The target is a bacterial DUF5659 domain-containing protein.

Target sequence: MKKNMKTDDEAPASYALSDFYLAAYLIAEGLPLLRLDPAGGSRVLFVLEDSPRREALIQDFYGHRAGVDPLAYKNAIVDLKSLIHGLRRERPRP

Starting nanobody, numbered sequentially: QVQLVESGGGLVQVGGSLRLSCVVSGSPFYLYRVGWYRQAPGKRREMVADIAGDGSAKYAGSVKGRFTISRDNAKKTSYLQMNNVKPEDTGVYYCRLKIDDDYWGQGTQVTVSS

Here is the predicted structure of the unmutated complex.
């Protein structure tokens, strides 16, 4: 059930990105997903909870030094694709 | 659609223990942070504990050392183990799943009697 409830904790800092496979890697490394934003056309913005580890993880990913549990990475890829597909069904393009 | 259902609330004596459960359906649970919050009448809903998909947990100072949050991603369930309960722990306990819009359960009442 959705409600706009006031709480005593602060909203988490967020990090937004458009690279699907980097997003899946960050999720597999434990950064929580906060939301998906449509970004025009078929593009999607992945909004994750930020982490002090984020910059190092990104450097490892693009620097070919990343290690990840292969099943965790596969699951993140499959589930992100499913969420993107669900978003497009709710907001079909004209 | 995403649903959260809390259970396990009830009457517990001061110093006793109680375990709350929150079952989540309609979403890949492991992707999201899940939290437990509580609200006493006339007060703001306050964070008690939360836990990320990888098991890392945070606690409010008032419950640290007495409460333990956990999650079982396979069962899409979060648990709040409440030990050594105090009268100030009385309130409605809600679980929360942080995704696109925050999702909340309907709450389970915990009443600590002396």
């Amino acid at each position: 059930m959705k409600k706009n409830m006031k709480t005593d904790d602060e909203a988490p800092a967020s990090y937004a990105l458009s690279d699907f496979y980097l997003a899946a890697y960050l999720i597999a490394e434990g950064l929580p997903l906060l939301r998906l934003d449509p970004a025009g056309g078929s593009r999607v913005l992945f909004v994750l909870e930020d982490s002090p580890r984020r910059e190092a993880l990104i450097q490892d990913f693009y620097g070919h030094r990343a290690g990840v549990d292969p099943l965790a990475y596969k699951n993140a890829i499959v589930d992100l694709k499913s969420l993107i597909h669900g978003l497009r069904r709710e907001r079909p393009r004209p | 659609q995403v649903q959260l259902v809390e259970s396990g609330g009830g009457l517990v004596q001061v110093g006793g223990s109680l375990r709350l459960s929150c079952v989540v359906s309609g979403s890949p649970f492991y992707l999201y942070r899940v939290g437990w919050y509580r609200q006493a009448p006339g007060k703001r809903r306050e964070m008690v504990a939360d836990i990320a998909g990888d098991g890392s947990a945070k606690y409010a100072g008032s419950v640290k050392g007495r409460f333990t949050i956990s999650r079982d991603n396979a069962k899409k369930t979060s648990y709040l183990q409440m030990n050594n309960v105090k009268p100030e722990d009385t309130g409605v306990y809600y679980c929360r799943l942080k995704i696109d819009d925050d999702y909340w359960g309907q709450g389970t009442q915990v009443t600590v009697s002396s």

All structures here are computed rather than measured, so every effect on binding is a prediction.

## Variant 1: Y30L+A52F

The binder's Y30, in CDR1, hydrogen-bonds to target D79 and the backbone of N75 and A76, while A52 in CDR2 grazes target P32. The variant ranks far lower than the starting design, which remains the template, and has no reliable pose. Leucine lacks tyrosine's hydroxyl and phenylalanine may crowd P32, but their effects cannot be separated.

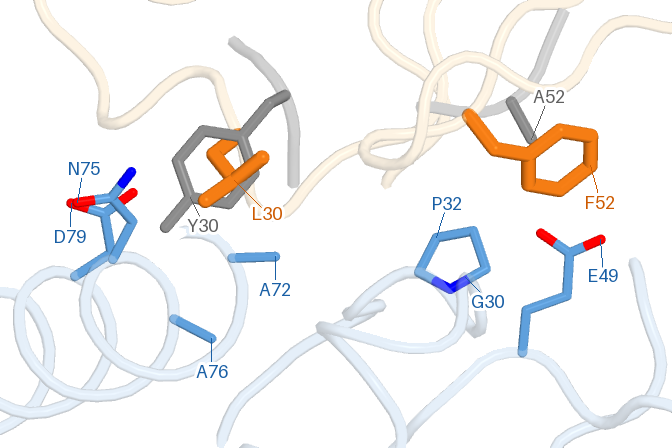
Y30L+A52F near target P32, N75 and D79, with old side chains gray, new ones orange and target residues blue. In every panel, a dashed line is a polar contact in that particular model; the description keeps to bonds found in a majority of the models.

## Variant 2: K98N

In CDR3, K98 rests against target P12. Predicted binding is much weaker, and the complex cannot be modelled confidently. In this background, asparagine may be too short to replace lysine's packing.

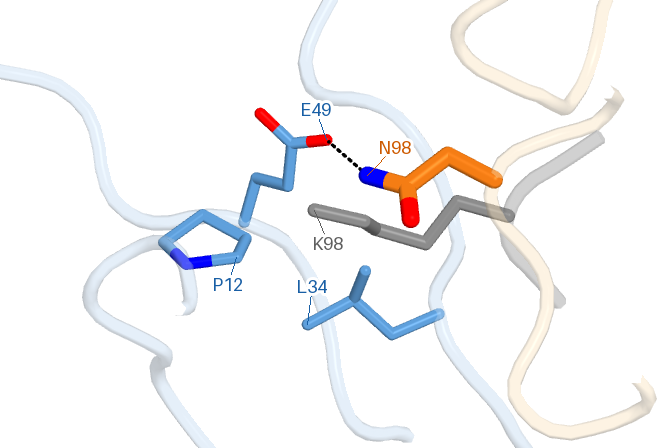
K98N with target P12, L34 and E49.

## Variant 3: L31Y+Y103L

L31 in CDR1 packs against target I27 and L33 and hydrogen-bonds backbone to backbone with L33; Y103 in CDR3 lies against target K2. This pair underperforms badly in silico, leaving no dependable pose. A rigid ring may fit the hydrophobic patch poorly, though Y103L could also contribute.

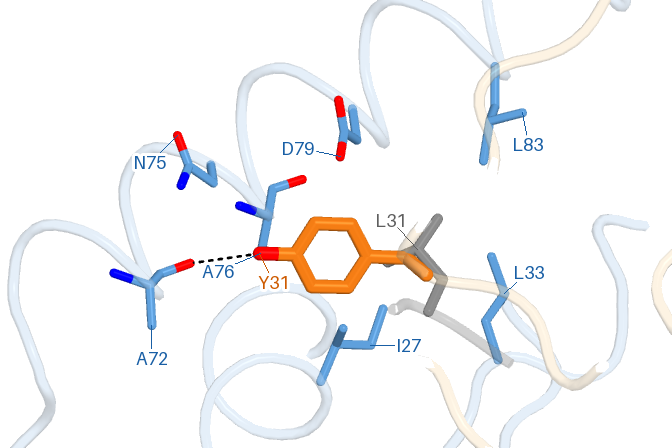
L31Y with target I27, L33 and D79.

## Variant 4: L31Y+Y103W

The same residues change, L31 on target I27 and L33 and Y103 on target K2, but position 103 stays aromatic. The variant ranks far worse, again without a credible pose. Suspicion falls on the shared L31Y, although it is never tested alone.

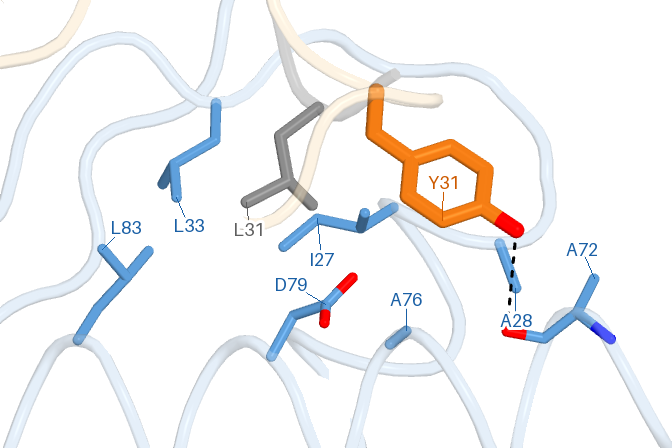
L31Y with target I27, A28 and L33.

## Variant 5: D101Y+D102Y

Both CDR3 aspartates brush target K2, and D102 also skims K3. The mutations are predicted to weaken binding. Y102 packs along target K2, K3 and N4, but Y101 finds no lasting partner, and the binder's M47 loses its backbone hydrogen bond to target D8. Removing negative charge near these lysines may cost more than the packing returns.

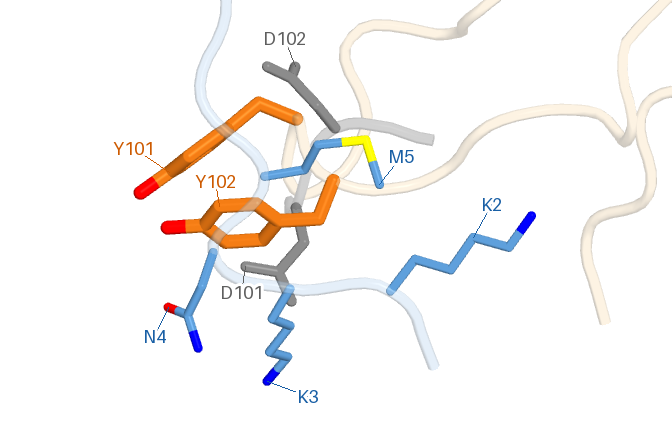
D101Y+D102Y beside target K2 through M5.

## Variant 6: Y32G+R96S+I99F

Y32 in CDR1 packs on target L33. In CDR3, R96 forms a salt bridge with target D9, and I99 only grazes target L33 and L34. The combination ranks much lower, with no trustworthy pose. Losing both a ring and a salt bridge could explain this, obscuring any effect of I99F.

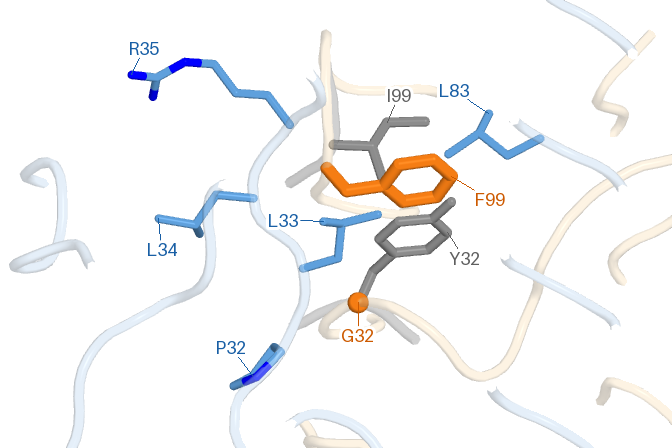
Y32G and I99F with target P32, L33, L34 and R35.

## Variant 7: K98N+I99F+D100E

In CDR3, K98 contacts target P12, I99 skims target L33 and L34, and D100 packs on target R35 while pairing with the backbone of L34. This variant outperforms the template in silico and replaces it.

F99 now packs across target L33, L34 and R35. E100 keeps the backbone bond, and N98 makes only glancing contacts. The larger ring plausibly covers this strand better, though no mutation can take sole credit. K98N was damaging alone, so its effect evidently depends on its neighbors.

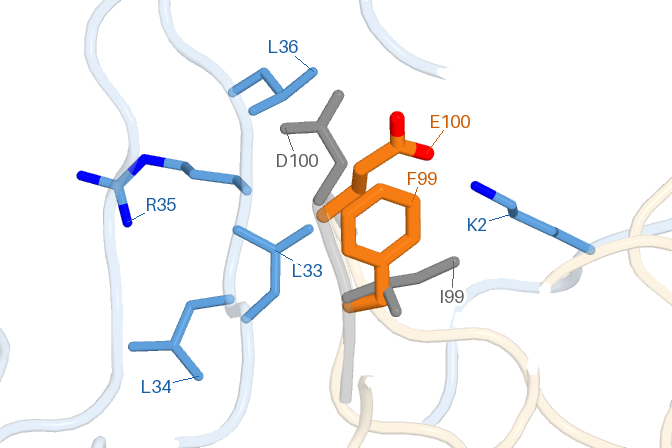
I99F+D100E along target L33 through L36.

## Variant 8: Y30L+L31E+R96K

In the new template, Y30 touches target I27 and N75, L31 packs on target I27, L33 and D79, and R96 pairs with target D9. Predicted binding is far weaker, and no convincing pose emerges. Glutamate at 31 is a likely culprit, bringing negative charge to a hydrophobic patch beside an aspartate, but the other mutations may matter too.

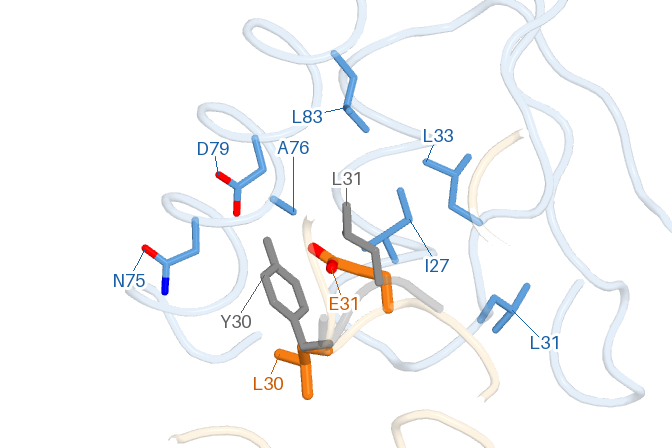
Y30L and L31E near target I27, L33 and D79, with the variant laid onto the template's pose.

## Variant 9: K58R

K58 in CDR2 has no persistent contact with the target. The arginine variant ranks higher and becomes the template. R58 just reaches target E49. Its longer reach and broad guanidinium group may suit nearby acidic residues, although so faint a contact explains little.

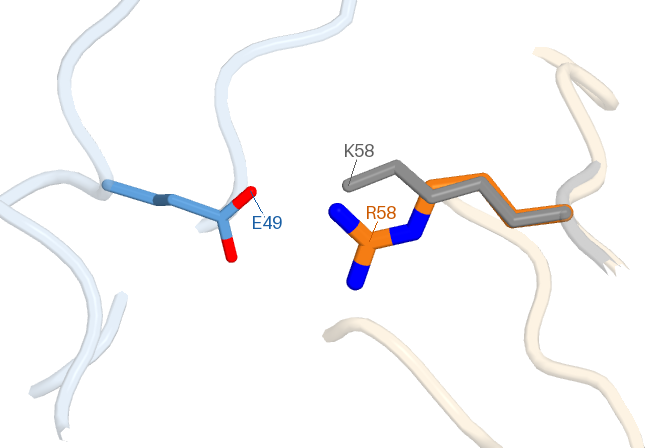
K58R and target E49, with the previous binder laid onto the new pose.

## Variant 10: A52N+E100L

A52 lightly touches target G30 and P32, and E100 bonds to the backbone of target L34. The pair ranks far worse, and its pose is uncertain. Leucine could keep a backbone bond, so the cause may be lost charge near target R35 or crowding at position 52.

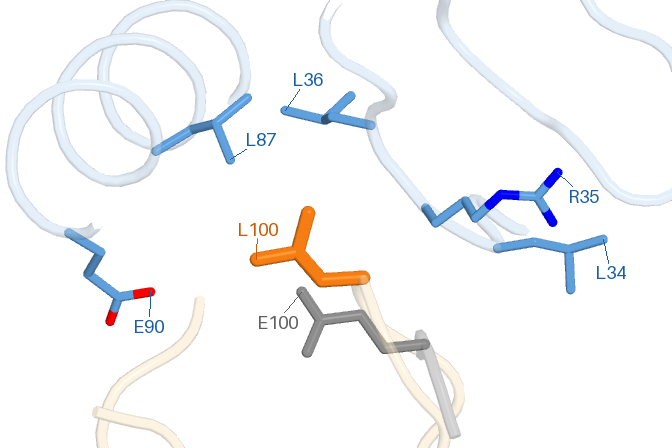
E100L with target L34, R35 and L36.

## Variant 11: Y30V+Y32M+R58G

Here Y30 packs against target I27, A72, N75 and A76, and its backbone bonds to D79. Y32 sits on target L33, and R58 grazes target E49. Together the mutations are predicted to weaken binding greatly. V30 packs only on target D79, M32 merely brushes P32 and L33, and G58 has no steady contact. Interactions thin at every site, so the penalty may be shared.

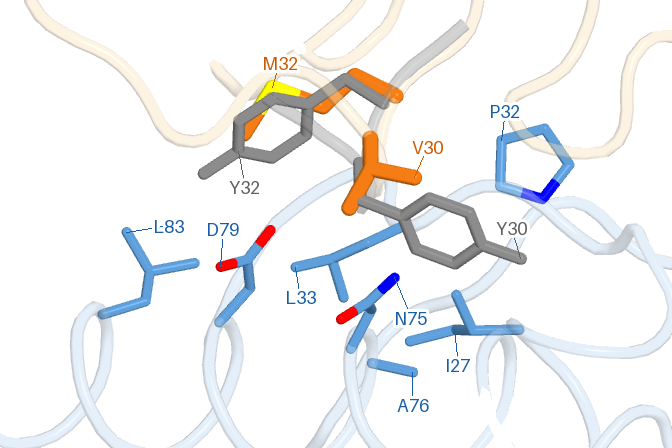
Y30V and Y32M with target P32, L33, N75 and D79.

## Variant 12: Y30F+L31M

Y30 lies against target I27 and the helix around N75, while L31 packs on target I27, L33, D79 and L80. The ranking is essentially unchanged, and the template stays. M31 extends to target L83, whereas F30 touches I27 and A28 and leaves N75 and A76. A gain and a loss may cancel, or both mutations may be neutral.

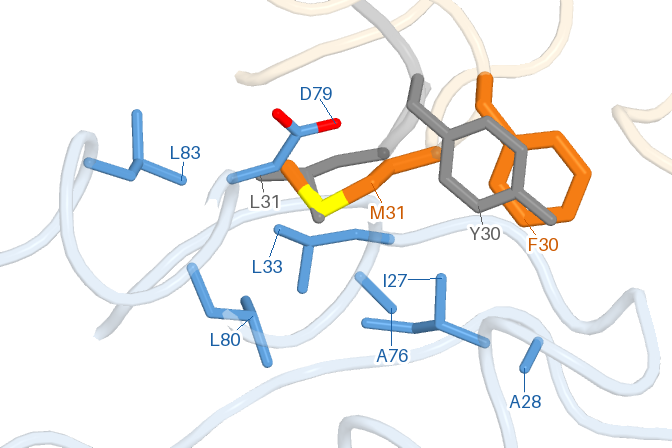
Y30F+L31M with target I27, A28, L80 and L83.

## Variant 13: L31M+Y32F

L31 occupies the patch formed by target I27, L33, D79 and L80, and Y32 leans on L33. Predicted binding is stronger, and both mutations enter the template.

M31 retains leucine's contacts, including the backbone bond, and adds target A76. F32 still packs on L33, so that contact needs no hydroxyl. Flexible methionine may fill the patch more fully, but L31M brought no net gain alongside Y30F, and credit belongs to the pair.

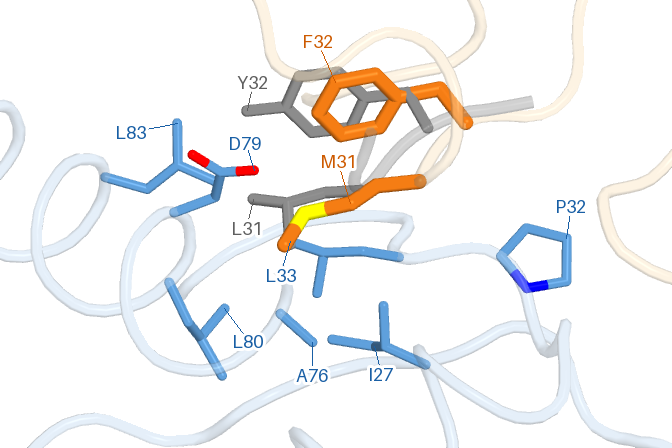
L31M+Y32F with target I27, L33, A76 and L80.

## Variant 14: R33H+G53F+F99M

R33 in CDR1 forms a salt bridge with target E49, G53 in CDR2 has no regular partner, and F99 covers target L33, L34, R35 and L83. The variant underperforms severely in silico and yields no reliable pose. Shorter, mostly neutral histidine is unlikely to preserve the salt bridge, and losing a ring at 99 or adding one at 53 could compound the damage.

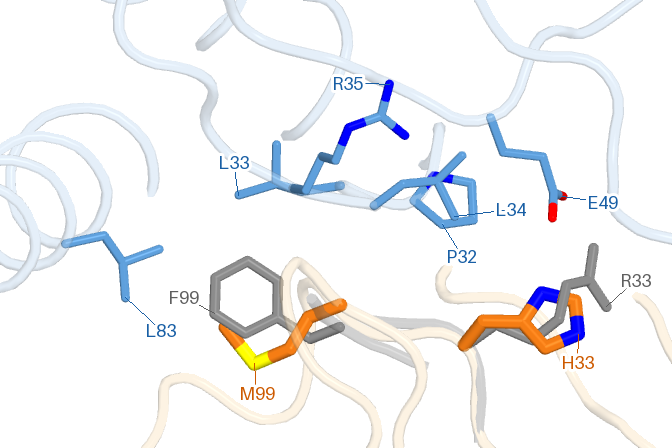
R33H and F99M near target L33, E49 and L83, with the variant laid onto the template's pose.

## Variant 15: Y30L+R96Y

Y30 again hydrogen-bonds to target N75, A76 and D79, and R96 pairs with target D9. This variant ranks lower. The pose shifts, L30 has no stable contact, and Y96 only skims target K6. A new salt bridge from the binder's D102 to K6 apparently cannot make up for the lost interactions.

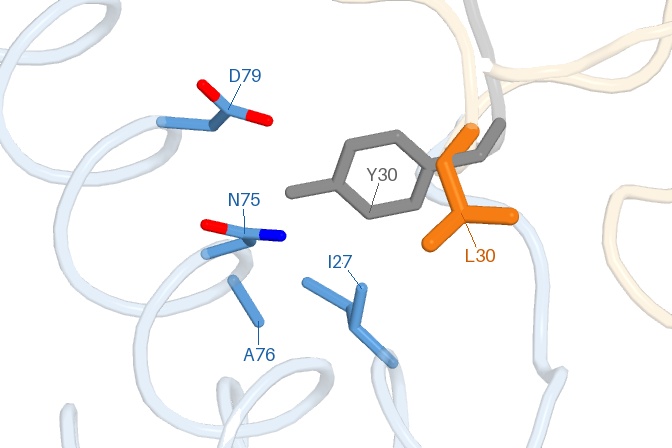
Y30L with target N75, A76 and D79.

## Variant 16: D50F+R58Y+E100R

In CDR2, D50 sits near the like-charged target D9, with which R58 now forms a salt bridge. E100 packs on target R35 and bonds to the backbone of L34 and L36. Predicted binding is much weaker, with no well-defined pose. Any relief from removing D50's charge may be outweighed by losing the salt bridge and placing arginine beside R35.

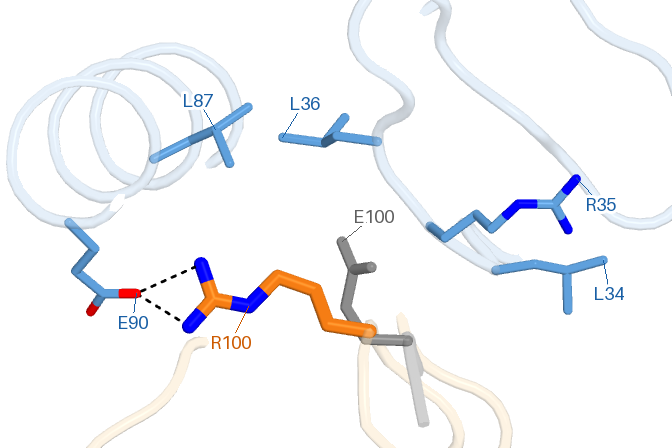
E100R with target L34, R35 and L36.

## Variant 17: Y30V+N98S

Y30 holds its hydrogen bonds to target N75, A76 and D79, while N98 lightly touches target P12, L33 and L34. The variant ranks about level with the template, which is kept. V30 loses steady contact and S98 only grazes L33. As the pose shifts, the binder's F32 gains target L83 and D54 gains target G30, while Y37 leaves target D9. The new packing may compensate, suggesting that Y30 is not indispensable.

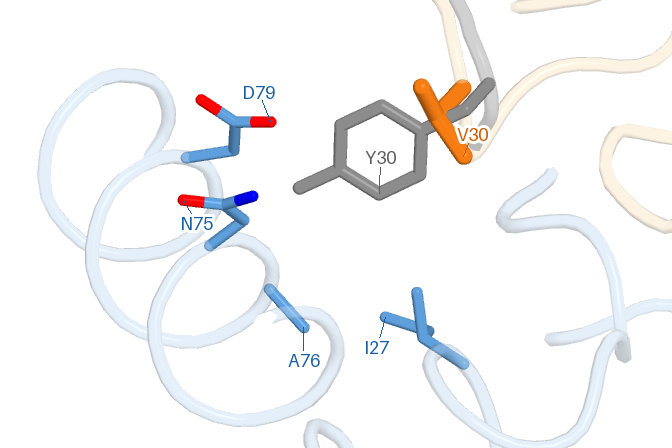
Y30V with target I27, N75, A76 and D79.

## What this target wants

The best design is variant 13, carrying L31M+Y32F+K58R+K98N+I99F+D100E. It ranks far higher than the starting nanobody, and its interface is modelled with confidence.

Final sequence: QVQLVESGGGLVQVGGSLRLSCVVSGSPFYMFRVGWYRQAPGKRREMVADIAGDGSARYAGSVKGRFTISRDNAKKTSYLQMNNVKPEDTGVYYCRLNFEDDYWGQGTQVTVSS

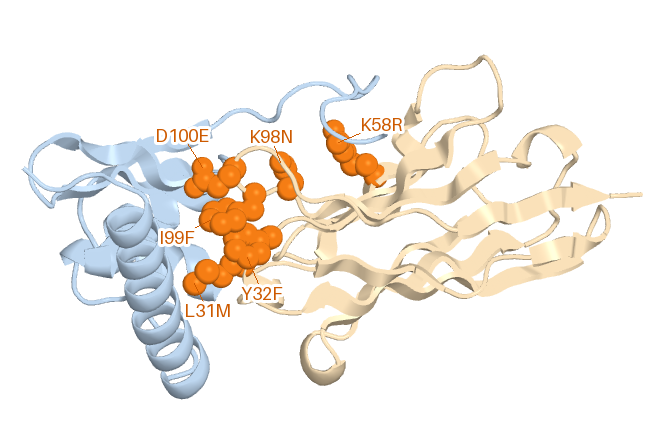
The final complex, with the target pale blue, the binder pale orange and side chains that differ from the start as orange spheres.

The predictions favor hydrophobic coverage around target I27, L33, L80 and L83: methionine or leucine at binder position 31, and aromatic rings at 32 and 99. Backbone hydrogen bonds from positions 31 and 100 hold target L33 and L34, and an acidic side chain at 100 suits neighboring R35. Tyrosine at 30 adds hydrogen bonds to the helix bearing target N75 and D79, although phenylalanine and valine are tolerated in some combinations.

They also favor positive charge facing the target's acidic residues, with the binder's R33 meeting E49, and R58 and R96 meeting D9. Framework residues Y37, R45, M47 and W104 support this by contacting the target's N-terminal stretch.

The changes to avoid are tyrosine or glutamate at 31, bulkier residues at 52, removal of those arginines, and loss of the acids at 100 to 102. Each appeared only alongside other mutations, so these cautions are inferences, and K98N shows how much a predicted effect can depend on context.